# Reading a nanobody interface through its substitutions

Target, a cyclic nucleotide-binding domain-containing protein from Pseudomonadota: MKRPTLIACAALLPLLAACDTRQPPLDASITTRSTTMEPTVTYLHLLKHTPFFTSLTTAQLRWVIGHSHEWEARAGTAVAQCDDGATDRQDQAMWILLDGGWQIEAAGHAYPSDHASAGKWFSAAVTERSCRVVTTEHSYVMKIERADFDAMLAQGFAFGPHVDAGRRYYNELFTAAAELAK

Starting nanobody: EVQLVESGGGLVQPGGSLRLSCAASGFSSSSIFIIGWVRRAPGKGEELVAYILRNSGTTWYADSVKGRFTISADISKNTAYLQMNSLRVEDTAVYYCARVLVIGSDGGAKEYWGQGTLVTVSS

The two are predicted to dock like this:
Amino acid sequence: MKRPTLIACAALLPLLAACDTRQPPLDASITTRSTTMEPTVTYLHLLKHTPFFTSLTTAQLRWVIGHSHEWEARAGTAVAQCDDGATDRQDQAMWILLDGGWQIEAAGHAYPSDHASAGKWFSAAVTERSCRVVTTEHSYVMKIERADFDAMLAQGFAFGPHVDAGRRYYNELFTAAAELAK
Amino acid sequence: EVQLVESGGGLVQPGGSLRLSCAASGFSSSSIFIIGWVRRAPGKGEELVAYILRNSGTTWYADSVKGRFTISADISKNTAYLQMNSLRVEDTAVYYCARVLVIGSDGGAKEYWGQGTLVTVSS
């Protein structure tokens, strides 16, 4: 369940009557929309075959879908960036490449990745150096806010090996980028 | 309004072929993320039959249909196809066209199904 309206509900403290309630099967019986209310069979199967998510159960995948946002991005779209010397003020959301390709741009060099490589996810938390994450082709990306990702880890979602591989990759990448900047 | 309309179902003998089509409207072609076909056989739940990723053209097939079915799409006509060859009695089902779309500046993927088209395989 994706809920940009809950942010608006928080901004409307004196007028909370319009906030949606969480009702696990009720919305499908009441609404007059002609379509499925949330991603189901096809999207779940795609995620089960997306390397970042292959170790998750169906229930865990539904949680991911309900606590993430997906974006379409043309080639050349800046998905995320890192400001040199920025620490706690950077957005530390997790970005996951679902389809397509992107590259890390640092110190005048580009380091491409796809959805199967160690660089298939990104967070500005991986570096204190300046960088950009830019799509190299038409892509679909997922954003998971940092708090939601930490909650998934606390619930035992098996992201660990992918996070560890990516951190090693980014450590090597930004070490190499620092050497080239000298 | 997103609309998906399947066609091409019918009665066919085992070993025969059918080609299903799905015409779609009510969204920009750039919002198409995944194109899929789902089926429901009598007494069974939903089974994903195949999908194709809009961008890469990467396909996936259920083991039960691999080698016999082919998914394809014509993005410019907003149409998807399922070529079903060497049909078997167990392929009897209602077949639904599916789209996963990413719509709007707020983000988010949503899955839509059509009304379905019946395929019956029997002698």
């Amino acid at each position: 369940m994706k809920r940009p309206t809950l942010i608006a509900c928080a901004a409307l403290l004196p007028l909370l009557a319009a906030c949606d309630t969480r009702q696990p099967p009720l919305d499908a019986s009441i609404t007059t929309r002609s379509t499925t209310m949330e991603p189901t069979v096809t999207y779940l199967h795609l995620l089960k075959h997306t390397p970042f998510f292959t170790s998750l159960t169906t229930a865990q995948l539904r949680w991911v879908i309900g606590h993430s946002h997906e974006w379409e991005a043309r080639a050349g779209t800046a998905v995320a960036q890192c400001d040199d010397g920025a620490t706690d003020r950077q957005d530390q959301a997790m970005w996951i490449l679902l389809d397509g390709g992107w590259q890390i741009e640092a110190a005048g060099h580009a380091y491409p990745s796809d959805h199967a490589s160690a660089g298939k996810w990104f967070s500005a938390a991986v570096t204190e150096r300046s960088c950009r994450v830019v799509t190299t082709e038409h892509s679909y990306v997922m954003k998971i806010e940092r708090a939601d990702f930490d909650a998934m880890l606390a619930q035992g979602f098996a992201f660990g090996p992918h996070v560890d591989a990516g951190r090693r990759y980014y450590n090597e990448l930004f070490t190499a980028a620092a050497e080239l900047a000298k | 309004e997103v609309q998906l309309v399947e066609s091409g179902g019918g009665l066919v003998q085992p070993g025969g072929s059918l080609r299903l089509s799905c015409a779609a409207s009510g969204f920009s072609s750039s919002s198409i993320f995944i194109i899929g076909w789902v089926r429901r056989a009598p007494g069974k739940g939903e089974e994903l039959v195949a999908y194709i990723l809009r961008n890469s053209g990467t396909t996936w097939y259920a083991d039960s249909v691999k080698g016999r079915f082919t998914i394809s799409a014509d993005i410019s006509k907003n149409t998807a196809y399922l070529q079903m060859n060497s049909l078997r009695v167990e392929d009897t089902a209602v077949y639904y066209c599916a789209r996963v779309l990413v719509i709007g500046s707020d983000g988010g993927a949503k899955e839509y199904w059509g009304q379905g088209t019946l395929v019956t395989v029997s002698s």

The target site spans a helix bearing Thr42, Tyr43 and Leu46, strands bearing Glu70, Trp71, Leu98, Asp99 and Tyr140, and nearby loops. The binder meets it with all three CDR loops and part of its framework. Numbering is sequential along each chain, not by an antibody scheme.

All structures and binding effects here are computed, not measured. Each variant alters the baseline, the best binder so far.

## Asn55 to Ser, Thr58 to Lys

What do these CDR2 substitutions do to binding?

They are expected to enhance affinity, and both enter the baseline. Ser55 loses asparagine's contacts with the target's His138 side chain but keeps the hydrogen bond to its backbone. It packs against target Tyr140, and the binder backbone at 55 and 56 now bonds to target Asp99. Lys58 reaches target His115, where threonine had no steady partner. Either substitution could be responsible.

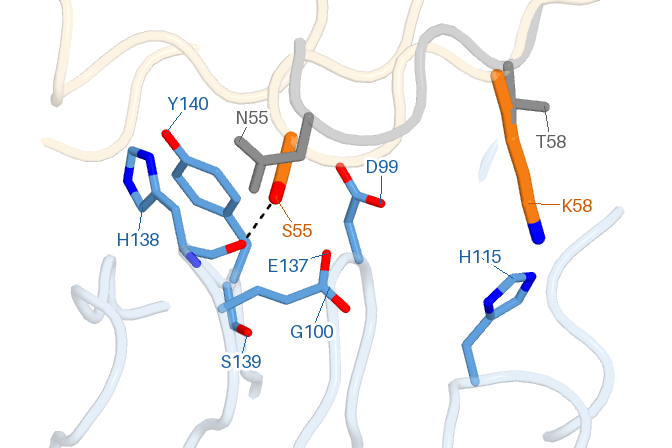
Asn55 to Ser and Thr58 to Lys, old side chains gray and new orange, with target residues including Asp99, His115 and His138 in blue. Each close-up shows one of several predicted models, with close polar atoms joined by dashes; a bond that most other predictions lack is treated as absent in the text.

## Phe33 to Tyr, Tyr51 to Phe, Val102 to Ala, Gly108 to Ser

How does a variant spanning all three CDRs fare?

A large reduction in affinity is expected, so the baseline stands. The binder shifts, and Tyr33 misses target Leu98, while Phe51 still meets target Leu46. The smaller Ala102 loses target Trp71 and Tyr140. Ser108 trades backbone pairing with target Glu70 for bonds to the target backbone at Ile65 and Ser68. Poorer packing probably contributes.

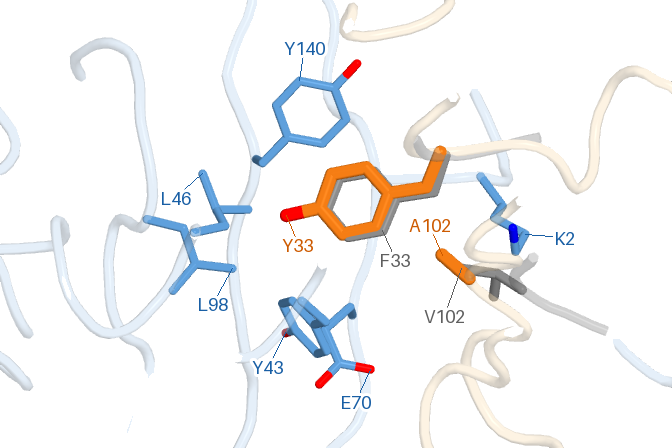
Phe33 to Tyr and Val102 to Ala near target Tyr43, Glu70 and Tyr140, with the old binder laid onto the new pose.

## Ser31 to Gly, Ser55 to Thr, Ser56 to Gly, Asp106 to Arg

What follows from replacing these serines and reversing a charge?

The variant is expected to reduce affinity and is set aside. Gly56 loses serine's hydrogen bonds to target Asp99, a plausible cost because a hydroxyl suits a carboxylate. Binder Arg54 and Lys58 also lose their bonds to target His138 and His115. Thr55 retains its hydrogen bonds, and positions 31 and 106 remain peripheral.

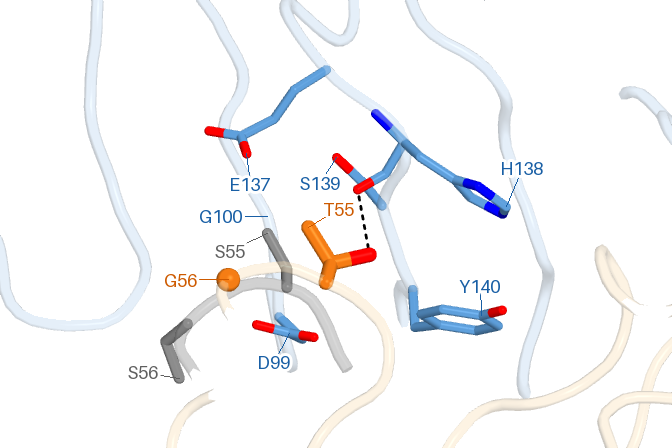
Ser55 to Thr and Ser56 to Gly beside target Asp99 and His138.

## Ser56 to Lys, Val100 to Leu, Gly108 to Tyr, Glu111 to Val

Does a more hydrophobic CDR3, with a lysine in CDR2, help or hurt?

Predicted affinity falls sharply, and nothing is kept. Glu111 bonds to the target backbone at Thr42 and Tyr43, near the start of the helix, where exposed amides generally welcome a carboxylate. Valine cannot do this. Leu100 loses target Thr42, Tyr108 loses backbone pairing with target Glu70, and the binder moves. A new salt bridge from Lys56 to target Glu137 apparently cannot compensate.

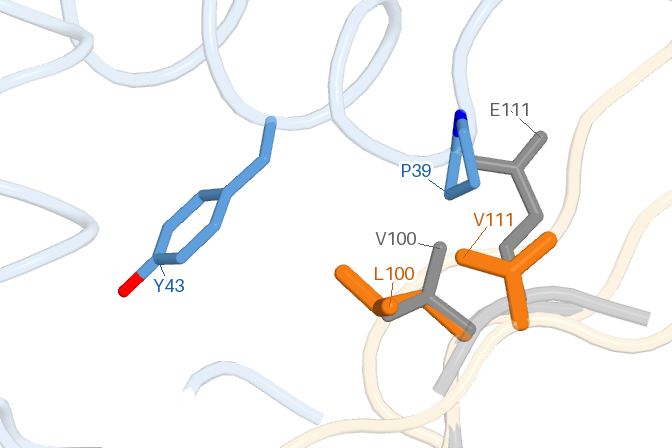
Glu111 to Val and Val100 to Leu near target Pro39 and Tyr43, with the old binder laid onto the new pose.

## Ser31 to Leu, Ser55 to Asn, Gly104 to Glu, Ser105 to Asn

What happens when Asn55 returns in this company?

The combination is expected to reduce affinity, leaving the baseline in place. Asn55 regains the target's His138 side chain but gives up the backbone bond to target Asp99. Glu104 lies near target Glu72, so repulsion may contribute. Leu31 and Asn105 lose what were only glancing contacts.

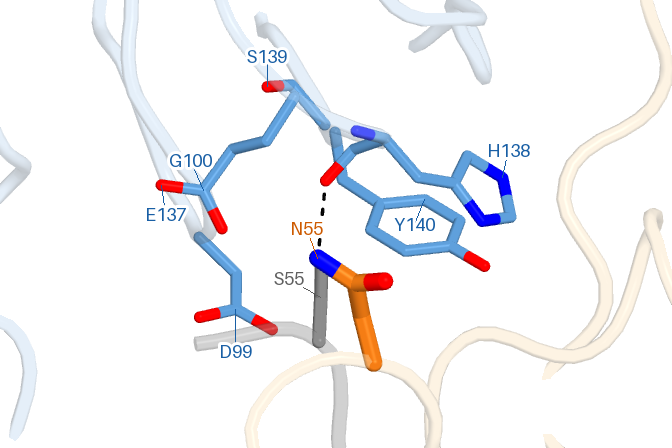
Ser55 to Asn near target Asp99, His138 and Tyr140.

## Phe33 to Tyr, Ser105 to Val

Does it matter if CDR1 gains a hydroxyl and CDR3 loses one?

This pair is expected to reduce affinity greatly and is dropped. The contacts do not explain why: Tyr33 meets target Tyr43, Leu46, Leu98 and Tyr140 as phenylalanine does, and position 105 still grazes target Trp71. Both Tyr33 variants fare badly, suggesting that this hydrophobic patch disfavors a hydroxyl, though neither isolates it.

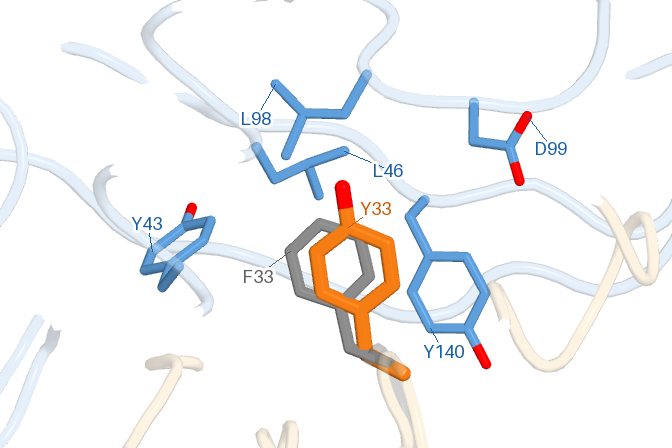
Phe33 to Tyr among target Tyr43, Leu46, Leu98 and Tyr140.

## Ile32 to Val, Ile103 to Gly

What comes of trimming two isoleucines?

Enhanced affinity is expected, and both substitutions join the baseline. Val32 preserves the backbone bond to target Tyr140. Ile103 has no steady contact, whereas Gly103 pairs with the backbone of target Glu70, perhaps because its flexibility lets CDR3 settle against the strand. Binder Ser55 meanwhile loses its bond to target Asp99.

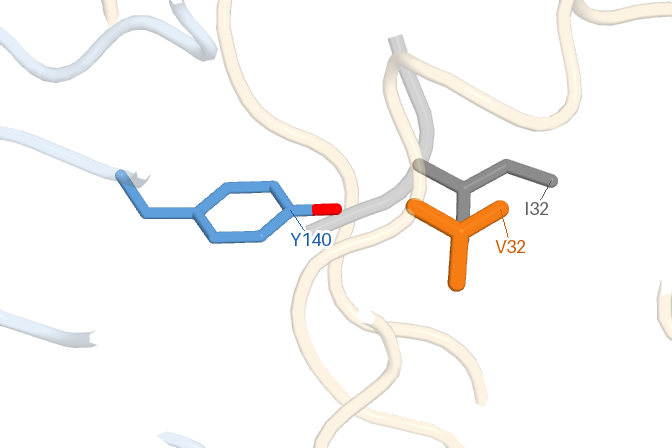
Ile32 to Val beside target Tyr140.

## Phe33 to Val, Ile34 to Tyr, Val100 to Thr, Lys110 to Ile

How does the interface respond to reshaping its hydrophobic center?

Affinity is expected to drop steeply, so the baseline holds. The variant cannot be placed reliably, leaving its contacts unknown. In the baseline, Phe33, Ile34 and Val100 all rest against target Tyr43, while Lys110 has no steady partner. Changing that cluster's shape and polarity may spoil the fit.

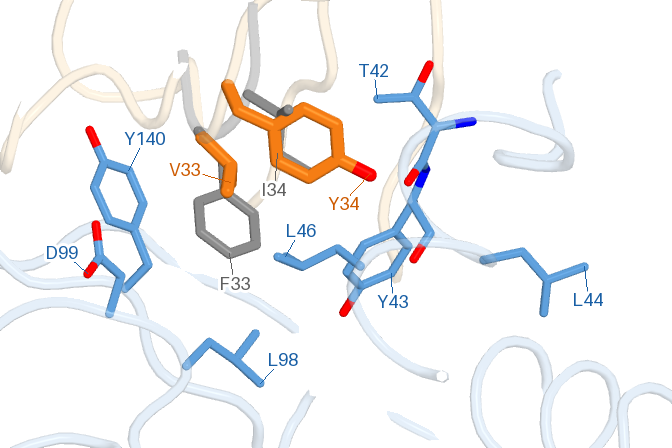
Ile34 to Tyr and Phe33 to Val near target Thr42, Tyr43 and Leu46, with the variant laid onto the baseline pose.

## Ser30 to Lys, Ser56 to Gly, Gly104 to Thr, Gly107 to Ala

What if two serines change while CDR3 glycines gain side chains?

These substitutions are expected to reduce affinity markedly, and none is retained. Lys30 loses the backbone bond to target His138, and Gly56 again lets go of target Asp99. The binder shifts, and its Gly108 no longer pairs with target Glu70. The replaced glycines only brush the target, so they may matter for loop shape.

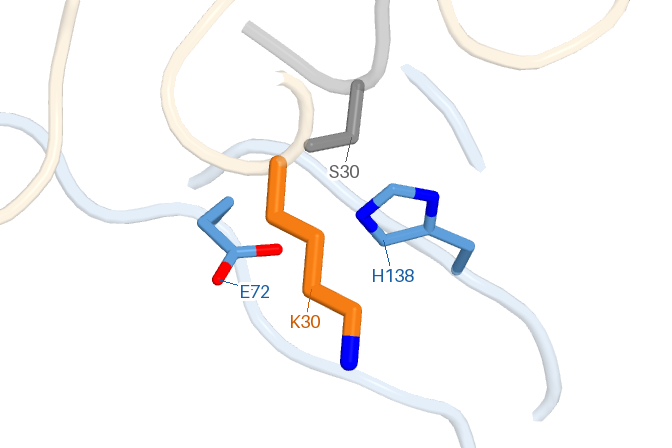
Ser30 to Lys near target Glu72 and His138.

## Lys58 to Asn, Asp106 to Asn

What is the effect of neutralizing these charges?

Expected affinity is about the same, and the baseline stays. Asn58 loses the hydrogen bond to target His115, which suggests that bond is dispensable. Position 106 bonds to target His69 through its backbone, as either residue can.

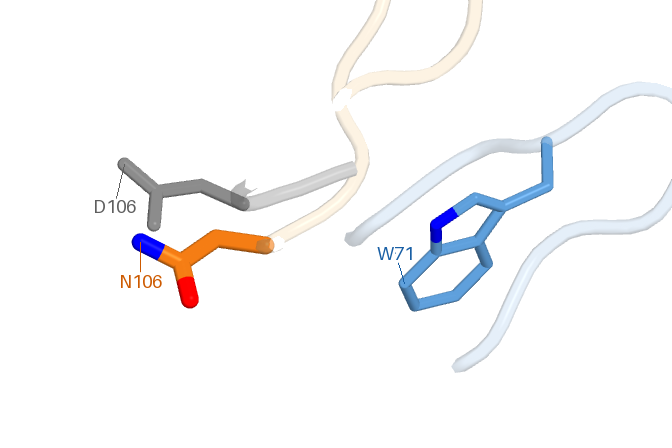
Asp106 to Asn near target Trp71, with the old binder laid onto the new pose.

## Phe33 to Leu, Ser55 to Gly, Ala109 to Val, Lys110 to Phe

How do these nonpolar replacements compare with the baseline?

They are expected to leave affinity roughly unchanged and are not adopted. In a shifted pose, Leu33 keeps most of phenylalanine's partners but misses target Leu98. Gly55 exchanges target His138 and Tyr140 for a backbone bond to target Asp99. Val109 packs against target Glu70 instead of bonding to it, and Phe110 reaches target Arg3. Gains and losses may cancel.

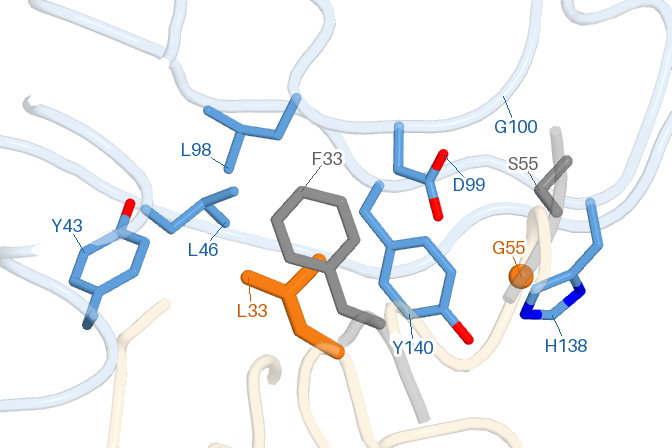
Phe33 to Leu and Ser55 to Gly near target Tyr43, Leu98 and Asp99.

## Phe33 to His, Gly103 to Ile

What does a polar ring at 33 do alongside a restored Ile103?

Much lower affinity is predicted, and the variant is discarded. The binder moves, with His33 bonding to target Glu70 but leaving target Tyr43 and Leu46. Ile103 forfeits the backbone pairing with target Glu70. Both losses plausibly matter.

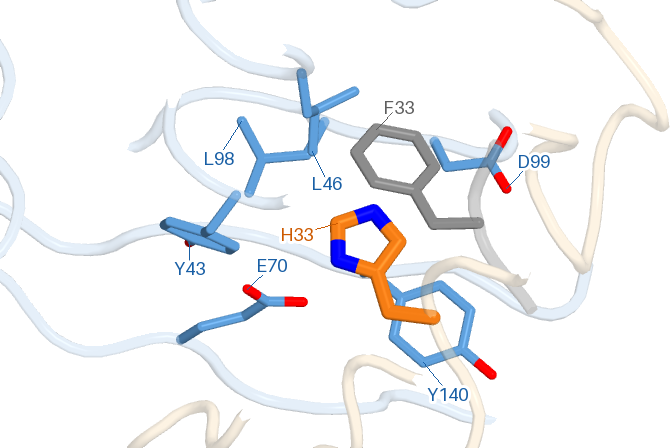
Phe33 to His among target Tyr43, Leu46, Glu70 and Tyr140.

## Ser28 to Pro, Ile34 to Val

Do these CDR1 substitutions alter binding?

Little change in affinity is expected, so the baseline remains. Position 28 has no steady contact either way. Val34 loses target Tyr43 but keeps target Thr42 and Leu46, while binder Trp60 gains contact with target His49. A slightly smaller hydrophobic residue seems tolerable at 34.

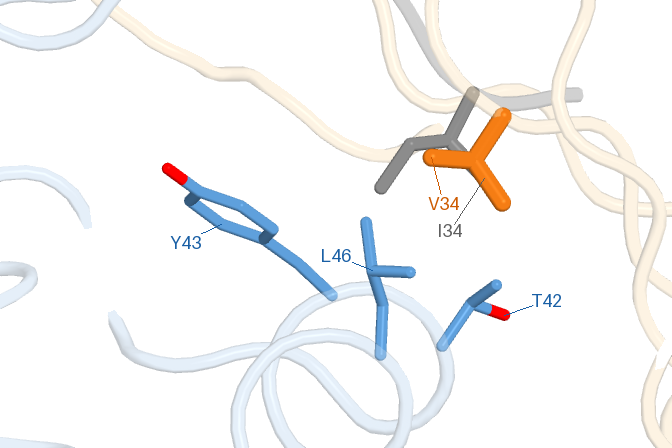
Ile34 to Val beside target Thr42, Tyr43 and Leu46.

## Phe33 to Leu, Ser55 to Gly, Ser105 to Asp, Asp106 to Glu

How do Leu33 and Gly55 fare with a more acidic CDR3?

This variant is expected to enhance affinity and becomes the baseline. Leu33 now keeps all of phenylalanine's partners, including target Leu98, and Gly55 again bonds to target Asp99. Asp105 grazes target Trp71, and Glu106 keeps the backbone bond to target His69. Since the earlier variant with Leu33 and Gly55 is neutral, the gain seems to depend on the accompanying residues, though their contacts do not show how.

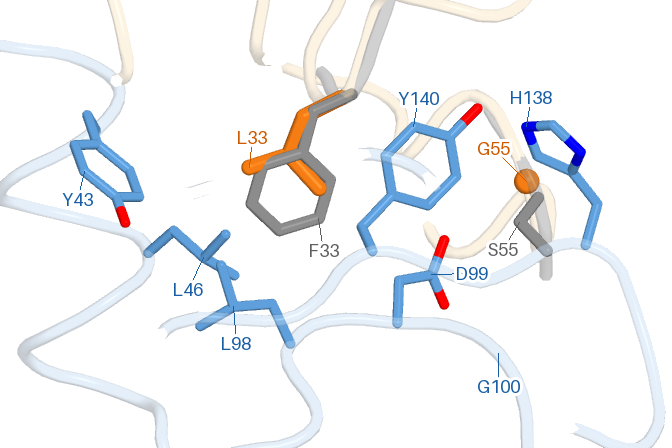
Phe33 to Leu and Ser55 to Gly near target Leu46, Leu98, Asp99 and Tyr140.

## Leu33 to Val, Val100 to Ile, Val102 to Arg, Glu111 to Thr

What results from changing these contact residues together?

A severe reduction in affinity is expected, and the baseline is kept. No dependable pose emerges, so any explanation is tentative. Val33 may underfill the hydrophobic patch, and Ile100 adds bulk against the helix. Arg102 puts a long, charged chain where valine packs against target Trp71 and Tyr140, while Thr111 is probably too short for glutamate's hydrogen bonds.

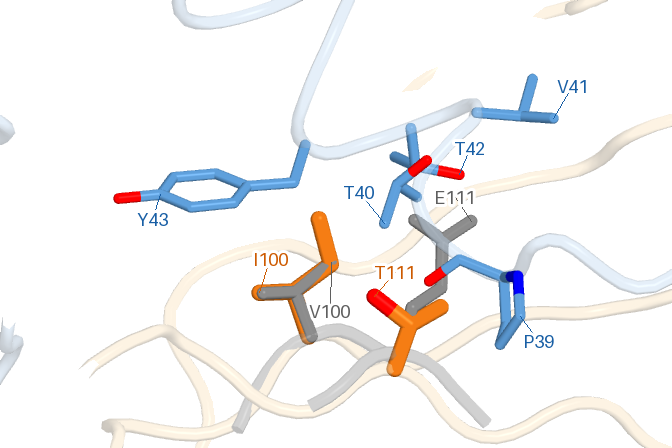
Glu111 to Thr and Val100 to Ile near target Pro39 through Tyr43, with the variant laid onto the baseline pose.

## What this target wants from a binder

The best design carries Ile32 to Val, Phe33 to Leu, Asn55 to Gly, Thr58 to Lys, Ile103 to Gly, Ser105 to Asp and Asp106 to Glu. Together they are expected to enhance affinity greatly over the start.

Final nanobody: EVQLVESGGGLVQPGGSLRLSCAASGFSSSSVLIIGWVRRAPGKGEELVAYILRGSGKTWYADSVKGRFTISADISKNTAYLQMNSLRVEDTAVYYCARVLVGGDEGGAKEYWGQGTLVTVSS

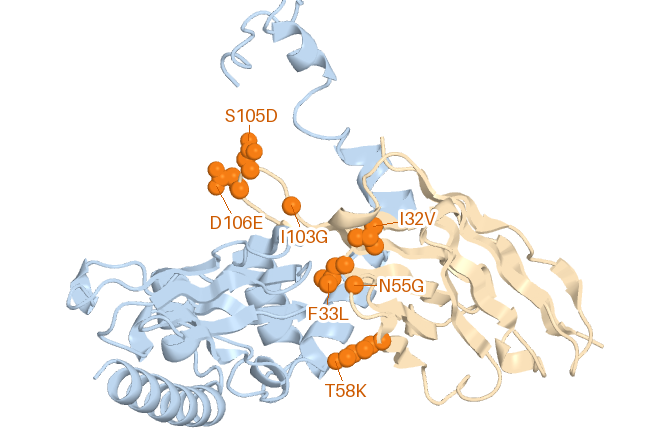
The final complex, target pale blue and binder pale orange, with side chains that differ from the start as orange spheres.

The predictions favor a nonpolar center: binder Leu or Phe at 33 against target Tyr43, Leu46, Leu98 and Tyr140, supported by binder Ile or Val at 34, Val100 and Val102. Around it, they favor binder Glu111 at the start of the target helix, and Ser56 with a small residue at 55 beside target Asp99. Binder glycines at 103 and 108 suit backbone pairing with target Glu70.

They disfavor variants that put Tyr, His or Val at binder position 33, replace Ser56 or Glu111, shrink or charge Val102, or add side chains to the CDR3 glycines. Because every variant combines substitutions, each single-position preference remains an inference.